The target is a DUF4325 domain-containing protein from Flavobacteriales, and its binding site poses a mixed chemical problem. One strand, Y76 to F80, alternates aromatic and lysine side chains and has backbone groups that can hydrogen-bond. Beside it, helices present greasy I88, I95 and L99 among polar Q92, N73 and N96, with R100 and H103 further along. A loop adds K69, D70 and K71. A binder must therefore cover grease, answer positive charge and satisfy polar groups, all in one surface.

The binder is a nanobody, numbered straight along its chain. Structures and outcomes alike are computed, not measured: a design comes out ahead or behind by its predicted interface, and nobody knows here whether any of them binds.

Target: MEINLGDFKNSYSSVFTGRPQGKLARQKLNLDKIDNSSEVIYVIIPDGVSSINPSFFLGLFFDSYKKLKDKFNTKYKFKFLSNNPETINVLQENINDALRNAHNSVNVDFNNLFKL

Starting nanobody, the first working design: QVQLVESGGGLVQPGGSLRLSCAASGFTFSYYTMNWYRQVPGQGLEWVTSISKFGSTSYADSVKGRFTVSRDNPKSTVSLQMNSLKPEDTGVYYCMAQGMSVELGDHWGQGTQVTVSS

Modelled complex:
């Protein structure tokens, strides 16, 4: 099964931004139901995208990561339609950083509790 | 060039221990979930354990409490400590690097033989 994130991008922007936009995309895609299935989901990042904001990614996938944890990258596999290797590297970095954020948020860090 | 090289297999008596190692090169190790699979004689390929790129571990029910997976990102290695080995654990053990994207891909090692026999 494939999901194309191009459906949720502003046509005047090369950037996915905003946690509300990510949450809206999650609702429209019905990812809560999809997360209960055994299907592997290919997430298509269309050509012309230069970055993915962590807030958009977390709005879309945080609840999936919270449920799936280790199995997230088995369930969701990304595919980049860009022909530019440097753009692909940046997008992969954006996603890895957002996943690190999700991991840290799910695994409550006692150091964060003492930074107040 | 991408490489995964397993080592540490061998012959051991039931109840014994082995430590497998997998050395990775040619890719950004910290972007990958690392897996151990095994090919048991007369059975298909079986998932044994995973360690995520952030260190979270999971185990097949058949090995929980006996096997421990770990990774060393600076050294680009993943290890499998196997204790209380049983004849059923006999097989070829494969290290597998699982990428989050089609472009990163998945990578497999050549395997190392583990034989548990009295």
């Amino acid at each position: 099964m494939e999901i194309n994130l191009g459906d949720f991008k502003n046509s005047y922007s090369s950037v996915f931004t905003g946690r509300p936009q990510g949450k809206l995309a999650r609702q429209k895609l019905n990812l809560d139901k999809i997360d209960n299935s055994s299907e592997v989901i290919y997430v298509i990042i269309p050509d012309g995208v230069s970055s993915i904001n962590p807030s958009f990614f977390l709005g879309l996938f945080f609840d999936s990561y919270k449920k799936l944890k280790d199995k997230f990258n088995t369930k969701y596999k990304f595919k980049f339609l860009s022909n530019n290797p440097e753009t692909i590297n940046v997008l992969q970095e954006n996603i890895n950083d957002a996943l690190r954020n999700a991991h840290n948020s799910v695994n409550v860090d006692f150091n964060n509790l003492f930074k107040l | 060039q991408v490489q995964l090289v397993e080592s540490g297999g061998g012959l051991v008596q039931p109840g014994g221990s082995l430590r497998l190692s997998c050395a990775a090169s040619g890719f950004t190790f910290s972007y990958y979930t690392m897996n151990w699979y095994r090919q048991v004689p007369g059975q298909g390929l079986e998932w044994v354990t995973s360690i995520s790129k952030f260190g979270s571990t999971s185990y097949a029910d058949s090995v929980k409490g006996r096997f421990t997976v770990s990774r060393d990102n600076p050294k680009s290695t993943v290890s499998l400590q196997m204790n209380s080995l049983k004849p059923e654990d006999t097989g070829v053990y494969y290290c597998m690097a699982q990428g989050m994207s089609v472009e990163l891909g998945d990578h497999w090692g050549q395997g190392t033989q583990v034989t548990v026999s009295s």

### T33→S in CDR1

Q: T33 sits in the first binding loop. What happens when this mutation trims it to a slightly smaller hydroxyl residue?

A: The prediction calls it level, so the working design stays as it is. Neither T33 nor S33 makes a steady contact with the target. With both side chains small and polar, the tie is unsurprising.

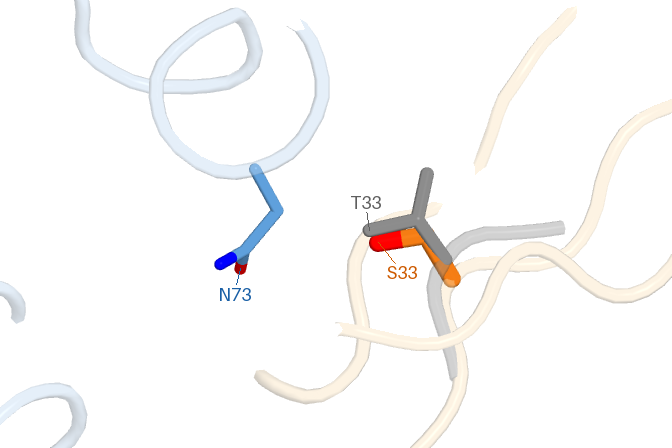
T33→S near target residue N73, with the old side chain in gray, the new one in orange and the target in blue. Each close-up shows one of several predicted models, with close polar atoms joined by dashes; a bond that most other predictions lack is treated as absent in the text.

### E103→S in CDR3

Q: E103 lies in the long third loop. Can a short, uncharged serine take its place?

A: This design falls far behind in the prediction, and E103 stays. In the working design, E103 packs against the target's K79, F80 and I88, and its side chain hydrogen-bonds to the backbone of F80. With S103 the model finds no placement it can trust. Serine lacks both the charge and the length of glutamate, which probably matters beside a lysine.

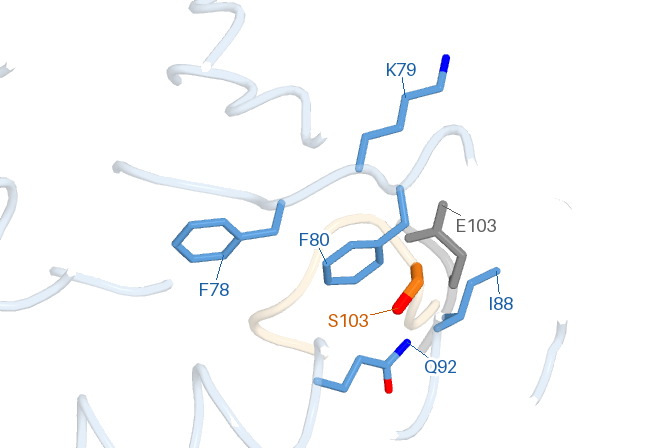
E103→S laid onto the earlier design's pose, near target residues F78, K79, F80, I88 and Q92.

### E103→M in CDR3

Q: What if position 103 keeps a long side chain but gives up its charge, as methionine does?

A: Again there is a large predicted loss, and the working design is unchanged. The contacts of E103 with K79, F80 and I88 are not replaced by any reliable pose. Methionine is long enough to reach but carries no negative charge, so length alone does not seem to suffice.

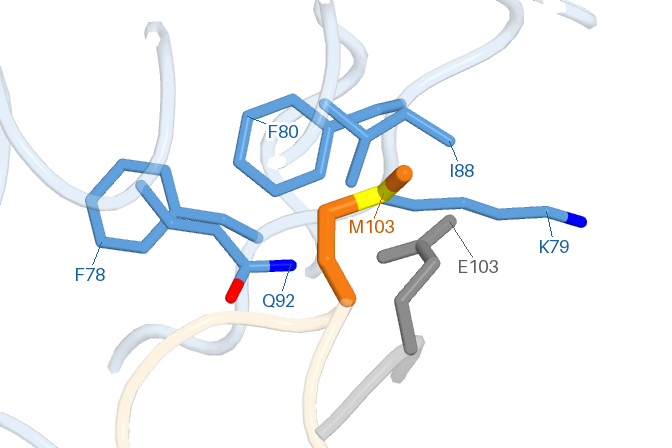
E103→M laid onto the earlier design's pose, near target residues F78, K79, F80, I88 and Q92.

### Y31→D in CDR1

Q: Y31 is an aromatic residue in the first loop. How does a small acid fare there?

A: Far behind, by prediction; Y31 remains. The tyrosine packs on the target's N96, whereas the D31 design yields no dependable interface. A likely reason is that aspartate gives up the broad aromatic surface and brings a charge instead.

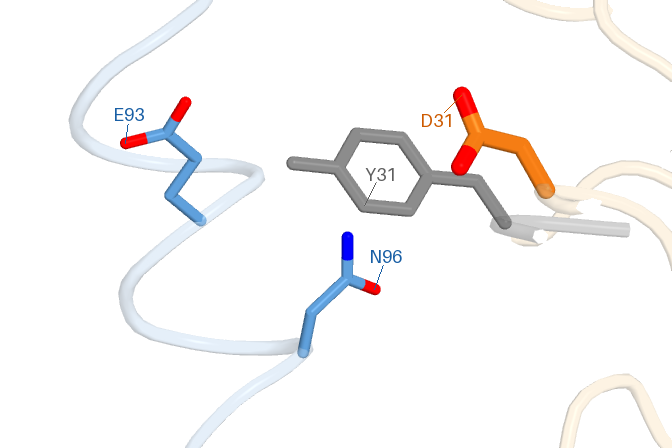
Y31→D near target residues E93 and N96.

### Y31→E, M100→Y and E103→W

Q: Three mutations now arrive together, one in CDR1 and two in CDR3. What becomes of the interface?

A: The predicted loss is large, and none of the three is kept. Before, Y31 packs on N96, M100 covers Q92, I95 and N96 while pairing backbone to backbone with F78, and E103 holds K79, F80 and I88. Afterwards the model is unsure of all three positions. The trial cannot say which mutation does the damage, though W103, like S103 and M103, lacks glutamate's charge.

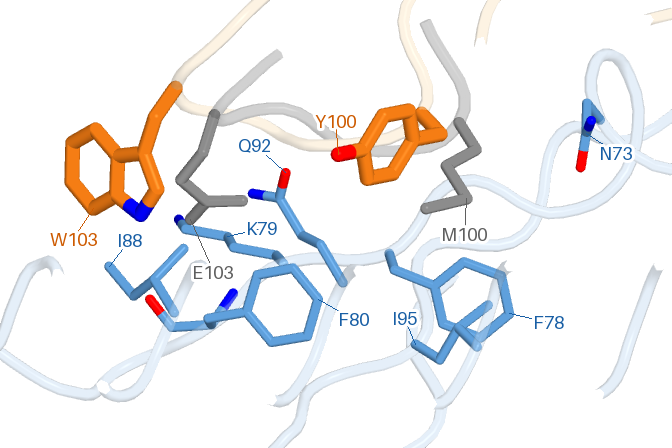
M100→Y and E103→W laid onto the earlier design's pose, near target residues N73, F78, K79, F80, I88, Q92 and I95.

### M100→F in CDR3

Q: M100 sits mid-loop in CDR3. What does exchanging its flexible chain for an aromatic ring do?

A: The design comes out ahead, and F100 joins the working design. The backbone pairing with the target's F78 survives, as does the packing on Q92, I95 and N96. F100 also packs on N73 and L99. The larger aromatic surface plausibly covers more of this partly greasy patch.

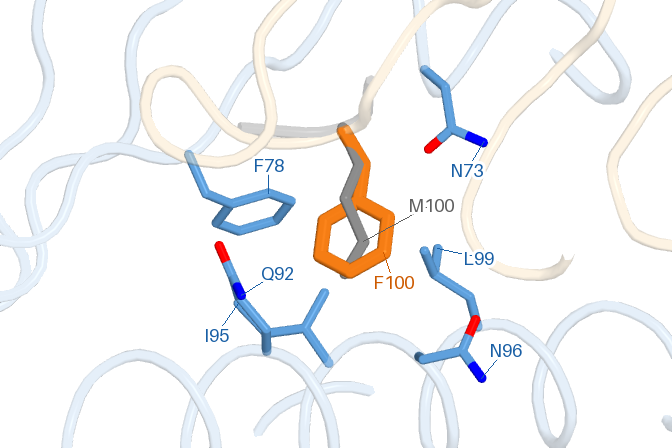
M100→F near target residues N73, F78, Q92, I95, N96 and L99.

### K53→F, Q98→P and F100→M

Q: Here F100 goes back to methionine while K53 in CDR2 becomes phenylalanine and Q98 in CDR3 becomes proline. Where does that leave the design?

A: Far behind the working design, which keeps all three of its residues. There, K53 hydrogen-bonds to N96 and packs on L99, Q98 hydrogen-bonds to T74 and to the backbone of N73, and F100 fills its patch. None of the replacements has a pose worth trusting. M100 was tolerated in the starting design, so the reversion alone seems unlikely to explain so large a drop; K53→F and Q98→P remain unseparated.

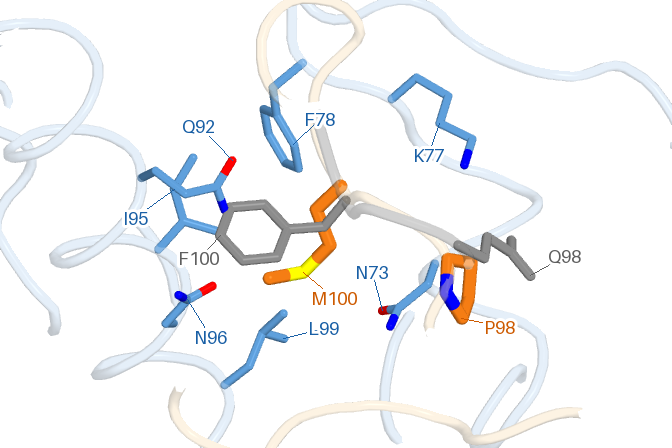
F100→M and Q98→P near target residues N73, K77, F78, Q92, I95, N96 and L99.

### S101→D in CDR3

Q: S101 is next to F100. Can this position carry a negative charge?

A: The prediction puts this design far behind, and S101 stays. Serine packs on the target's F78 and F80 and hydrogen-bonds to Q92; D101 leaves the model without a credible interface. A charge set against two aromatic residues is a probable cost.

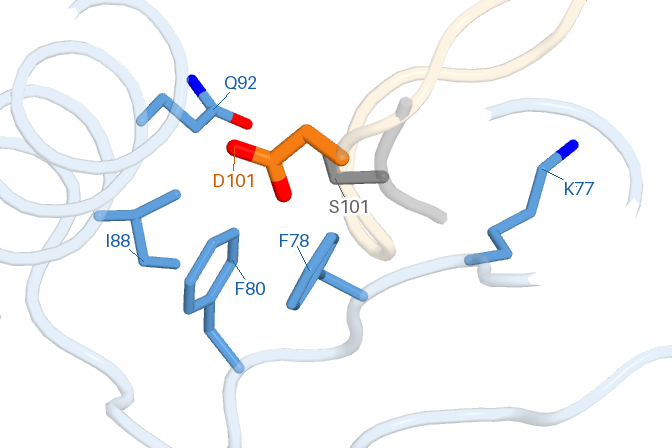
S101→D laid onto the earlier design's pose, near target residues K77, F78, F80, I88 and Q92.

### E103→D in CDR3

Q: Aspartate keeps the charge of E103 but is one carbon shorter. Is charge enough?

A: No: the predicted loss is large, and E103 is retained. D103 still packs on I88 but loses K79, F80 and the hydrogen bond to F80's backbone. Neighboring V102 also lets go of K77. The shorter side chain probably cannot cover the same ground, so both length and charge appear to count.

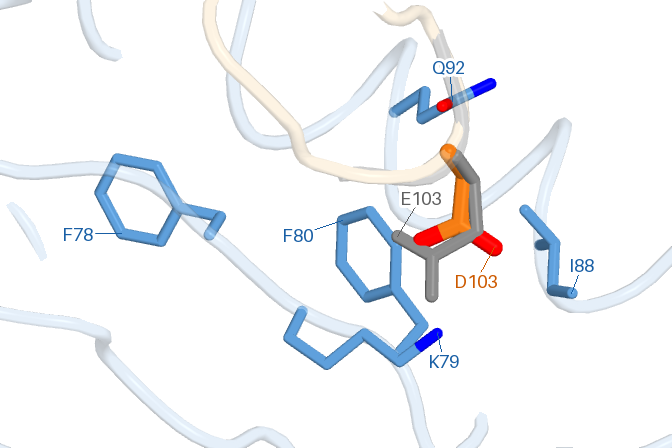
E103→D near target residues F78, K79, F80, I88 and Q92.

### K53→L, S56→T and D106→Y

Q: Two CDR2 mutations now accompany one in CDR3. How does the combination do?

A: It drops far behind in the prediction, and the working design does not change. Previously K53 bonds to N96 and packs on L99, S56 only grazes D70 and H103, and D106 forms a salt bridge with K77. No confident placement replaces them. Tyrosine cannot supply the charge for that salt bridge, a plausible cost, but the three mutations are not tested apart.

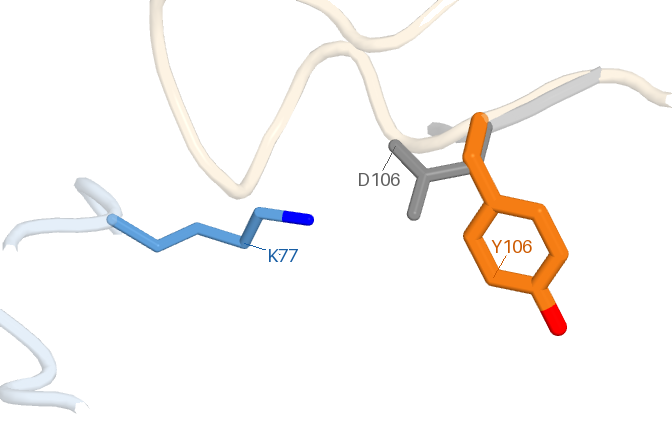
D106→Y laid onto the earlier design's pose, near target residue K77.

### S30→E in CDR1

Q: S30 stands at the margin of the first loop. What does a longer, acidic side chain change there?

A: Practically nothing in the ranking, so S30 stays. Both residues make only slight contact with N96. Elsewhere, Q98 loses its hydrogen bond to N73's backbone, yet the prediction hardly shifts.

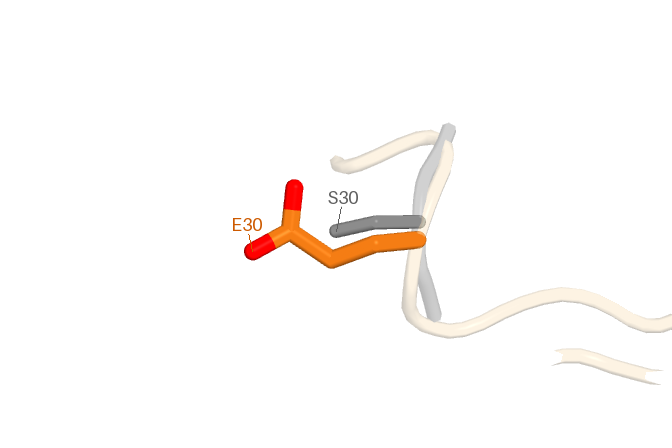
S30→E, with no target residue close enough to be drawn.

### K53→M in CDR2

Q: K53 is a long, charged residue in the second loop. What if the length stays but the charge goes?

A: A predicted gain, and M53 enters the working design. The hydrogen bond to N96 disappears, and Q98 loses its bonds to N73 and T74, but packing on L99 remains. An uncharged, greasy side chain may simply suit leucine better, enough to outweigh the lost polar contacts.

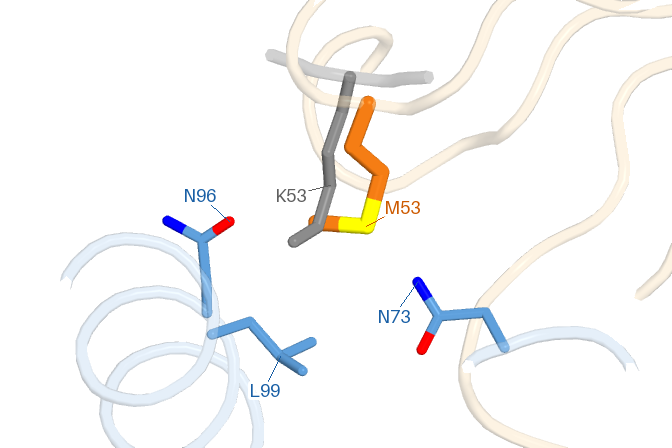
K53→M near target residues N73, N96 and L99.

### S58→D in CDR2

Q: S58 lies near the target's charged loop. Does an acid there make a difference?

A: The two designs rank about equally, and S58 stays. The serine brushes D70; D58 brushes the lysine K71 instead. Opposite charges sound promising, but so slight a contact may be worth little.

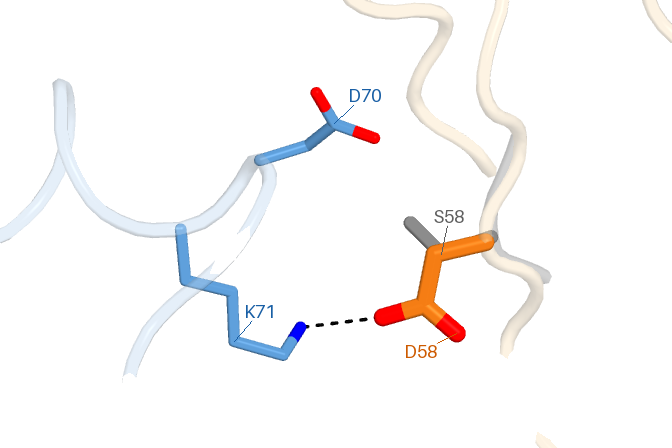
S58→D near target residues D70 and K71.

### F100→V in CDR3

Q: Valine is greasy too, but much smaller than F100. Is greasiness sufficient?

A: It is not, by a wide predicted margin, and F100 is kept. V100 retains the backbone pairing with F78 and packs on N73 and F78, but it loses Q92, I95, N96 and L99. G99 gains a backbone hydrogen bond to K77 without rescuing the design. Size seems to be what valine lacks.

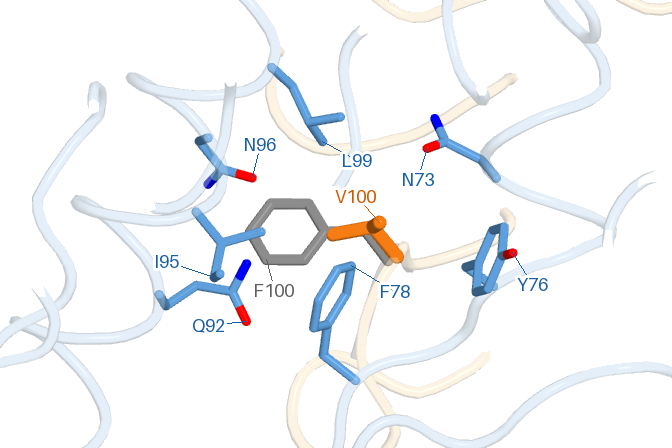
F100→V near target residues N73, Y76, F78, Q92, I95, N96 and L99.

### T57→R in CDR2

Q: T57 is at the edge of the second loop. What does a long, positive side chain bring?

A: No real change in the prediction, so T57 remains. Either residue makes only glancing contact with D70. The opposite charge is available, but the modelled arginine does not engage it firmly.

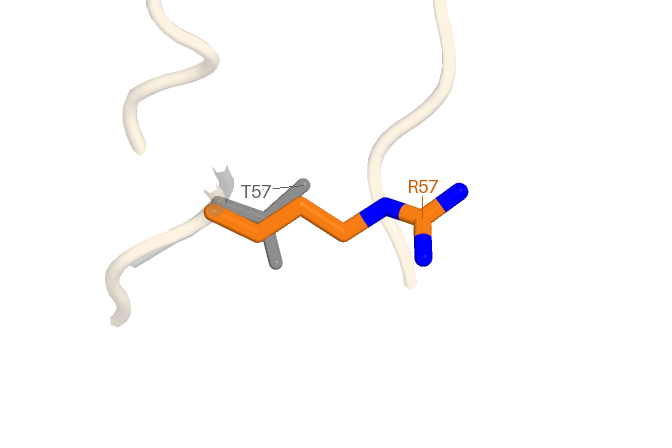
T57→R, with no target residue close enough to be drawn.

### F54→N, S56→A and F100→L

Q: Two mutations in CDR2 join one in CDR3, and two of the three remove an aromatic ring. What follows?

A: This design ends up far behind, and all three residues stay as they were. F54 packs on L99, R100 and H103, F100 on Q92, I95, N96 and L99, while S56 has only light contacts. The mutated design has no reliable pose. Losing two aromatic surfaces is a reasonable suspect, though the shares cannot be divided.

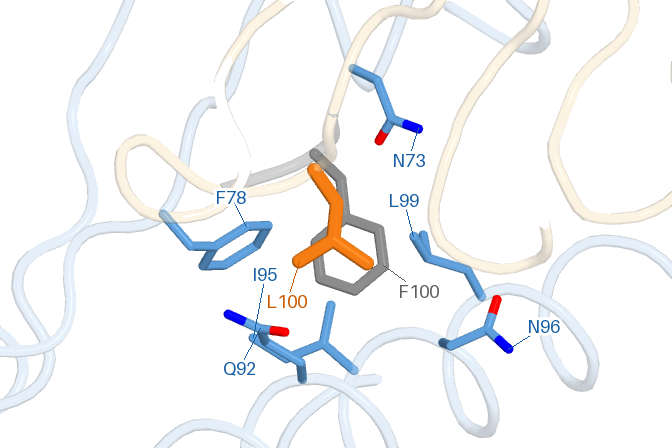
F100→L near target residues N73, F78, Q92, I95, N96 and L99.

### S52→K in CDR2

Q: S52 lies close to the acidic D70. Does a lysine there pay off?

A: The design comes out behind, and S52 is retained. K52 does pack on D70, which the serine scarcely meets, so the contacts improve while the ranking falls. They do not explain the result.

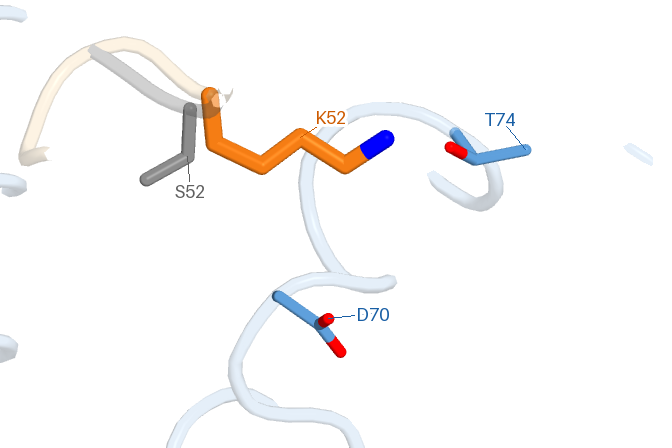
S52→K near target residues D70 and T74.

### T33→S, S56→N and Q98→A

Q: One mutation in each binding loop: how do they fare together?

A: Behind the working design, which takes up none of them. N56 packs on D70 where S56 made light contact, and G99 gains a backbone hydrogen bond to K77. S33 stays clear of the target, as T33 did, while A98 gives up Q98's faint touches on N73, T74 and K77. These changes are mixed and do not clearly account for the loss.

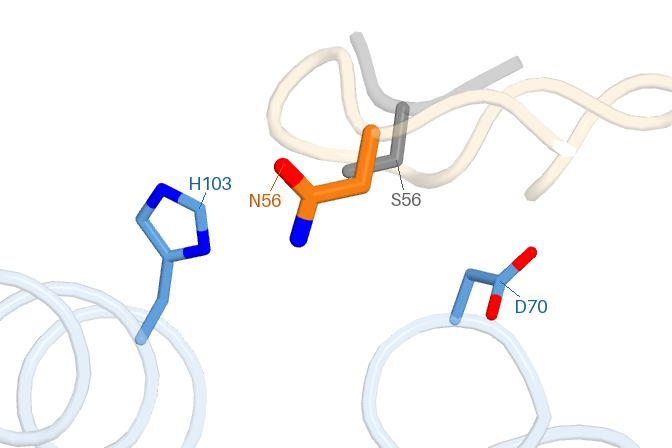
S56→N near target residues D70 and H103.

### T33→S, S52→G and Q98→A

Q: T33→S and Q98→A appear again, now with S52→G while S56 stays. What does this set do?

A: It yields a predicted gain, and all three mutations enter the working design. S33 now packs on N73, and A98 packs there too, with a backbone hydrogen bond to the same residue. G52 still only skims D70. Elsewhere W47 reaches K71, S50 reaches D70 and F54 adds a backbone hydrogen bond to H103, while E103 loses K79. Small residues may let the loops settle closer, but the credit belongs to the set.

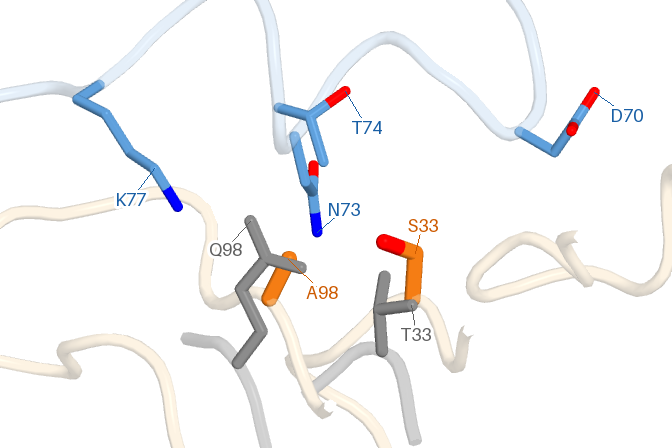
Q98→A and T33→S near target residues D70, N73, T74 and K77.

### What this target wants

This last working design is the overall best, predicted to be far ahead of the start. It carries T33→S, S52→G, K53→M, Q98→A and M100→F.

Final design: QVQLVESGGGLVQPGGSLRLSCAASGFTFSYYSMNWYRQVPGQGLEWVTSIGMFGSTSYADSVKGRFTVSRDNPKSTVSLQMNSLKPEDTGVYYCMAAGFSVELGDHWGQGTQVTVSS

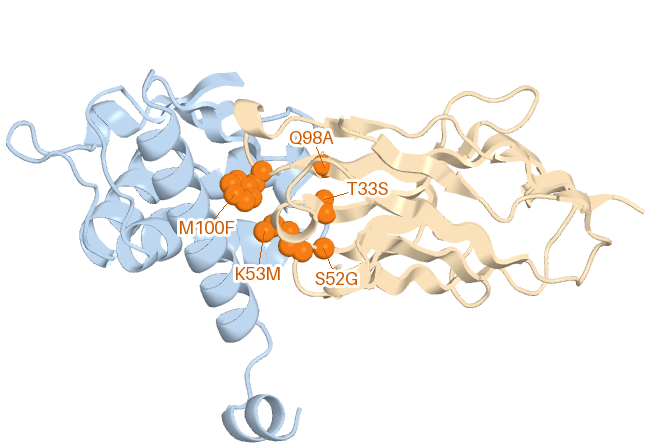
The whole final complex, with the target in pale blue, the binder in pale orange and the side chains that differ from the start as orange spheres.

The predictions favor a CDR3 that pairs with the target's strand and fills the groove beside it. Position 100 wants a large aromatic: F beats M, and V is far too small; Y and L failed only in company. Position 103 wants glutamate, with both its charge and its length, since S, M and D each fail alone. Position 101 favors a small, uncharged serine over aspartate. D106 is worth keeping for its salt bridge with K77, though its loss was never tested alone.

In the other loops, Y31 should stay aromatic rather than become aspartate, and F54 probably should stay too, on less certain evidence. Position 53 favors methionine over lysine against L99; L and F there fell only alongside other mutations. Small residues at 33, 52 and 98 work as a set, but Q98→A also appears in a losing one, and lysine at 52 is best avoided. Positions 30, 57 and 58 look tolerant, with little to gain from the charges tried.

The broad advice is to match F100's patch with aromatic bulk, answer the lysines with well-placed acids, and distrust a new charge merely because an opposite one lies nearby.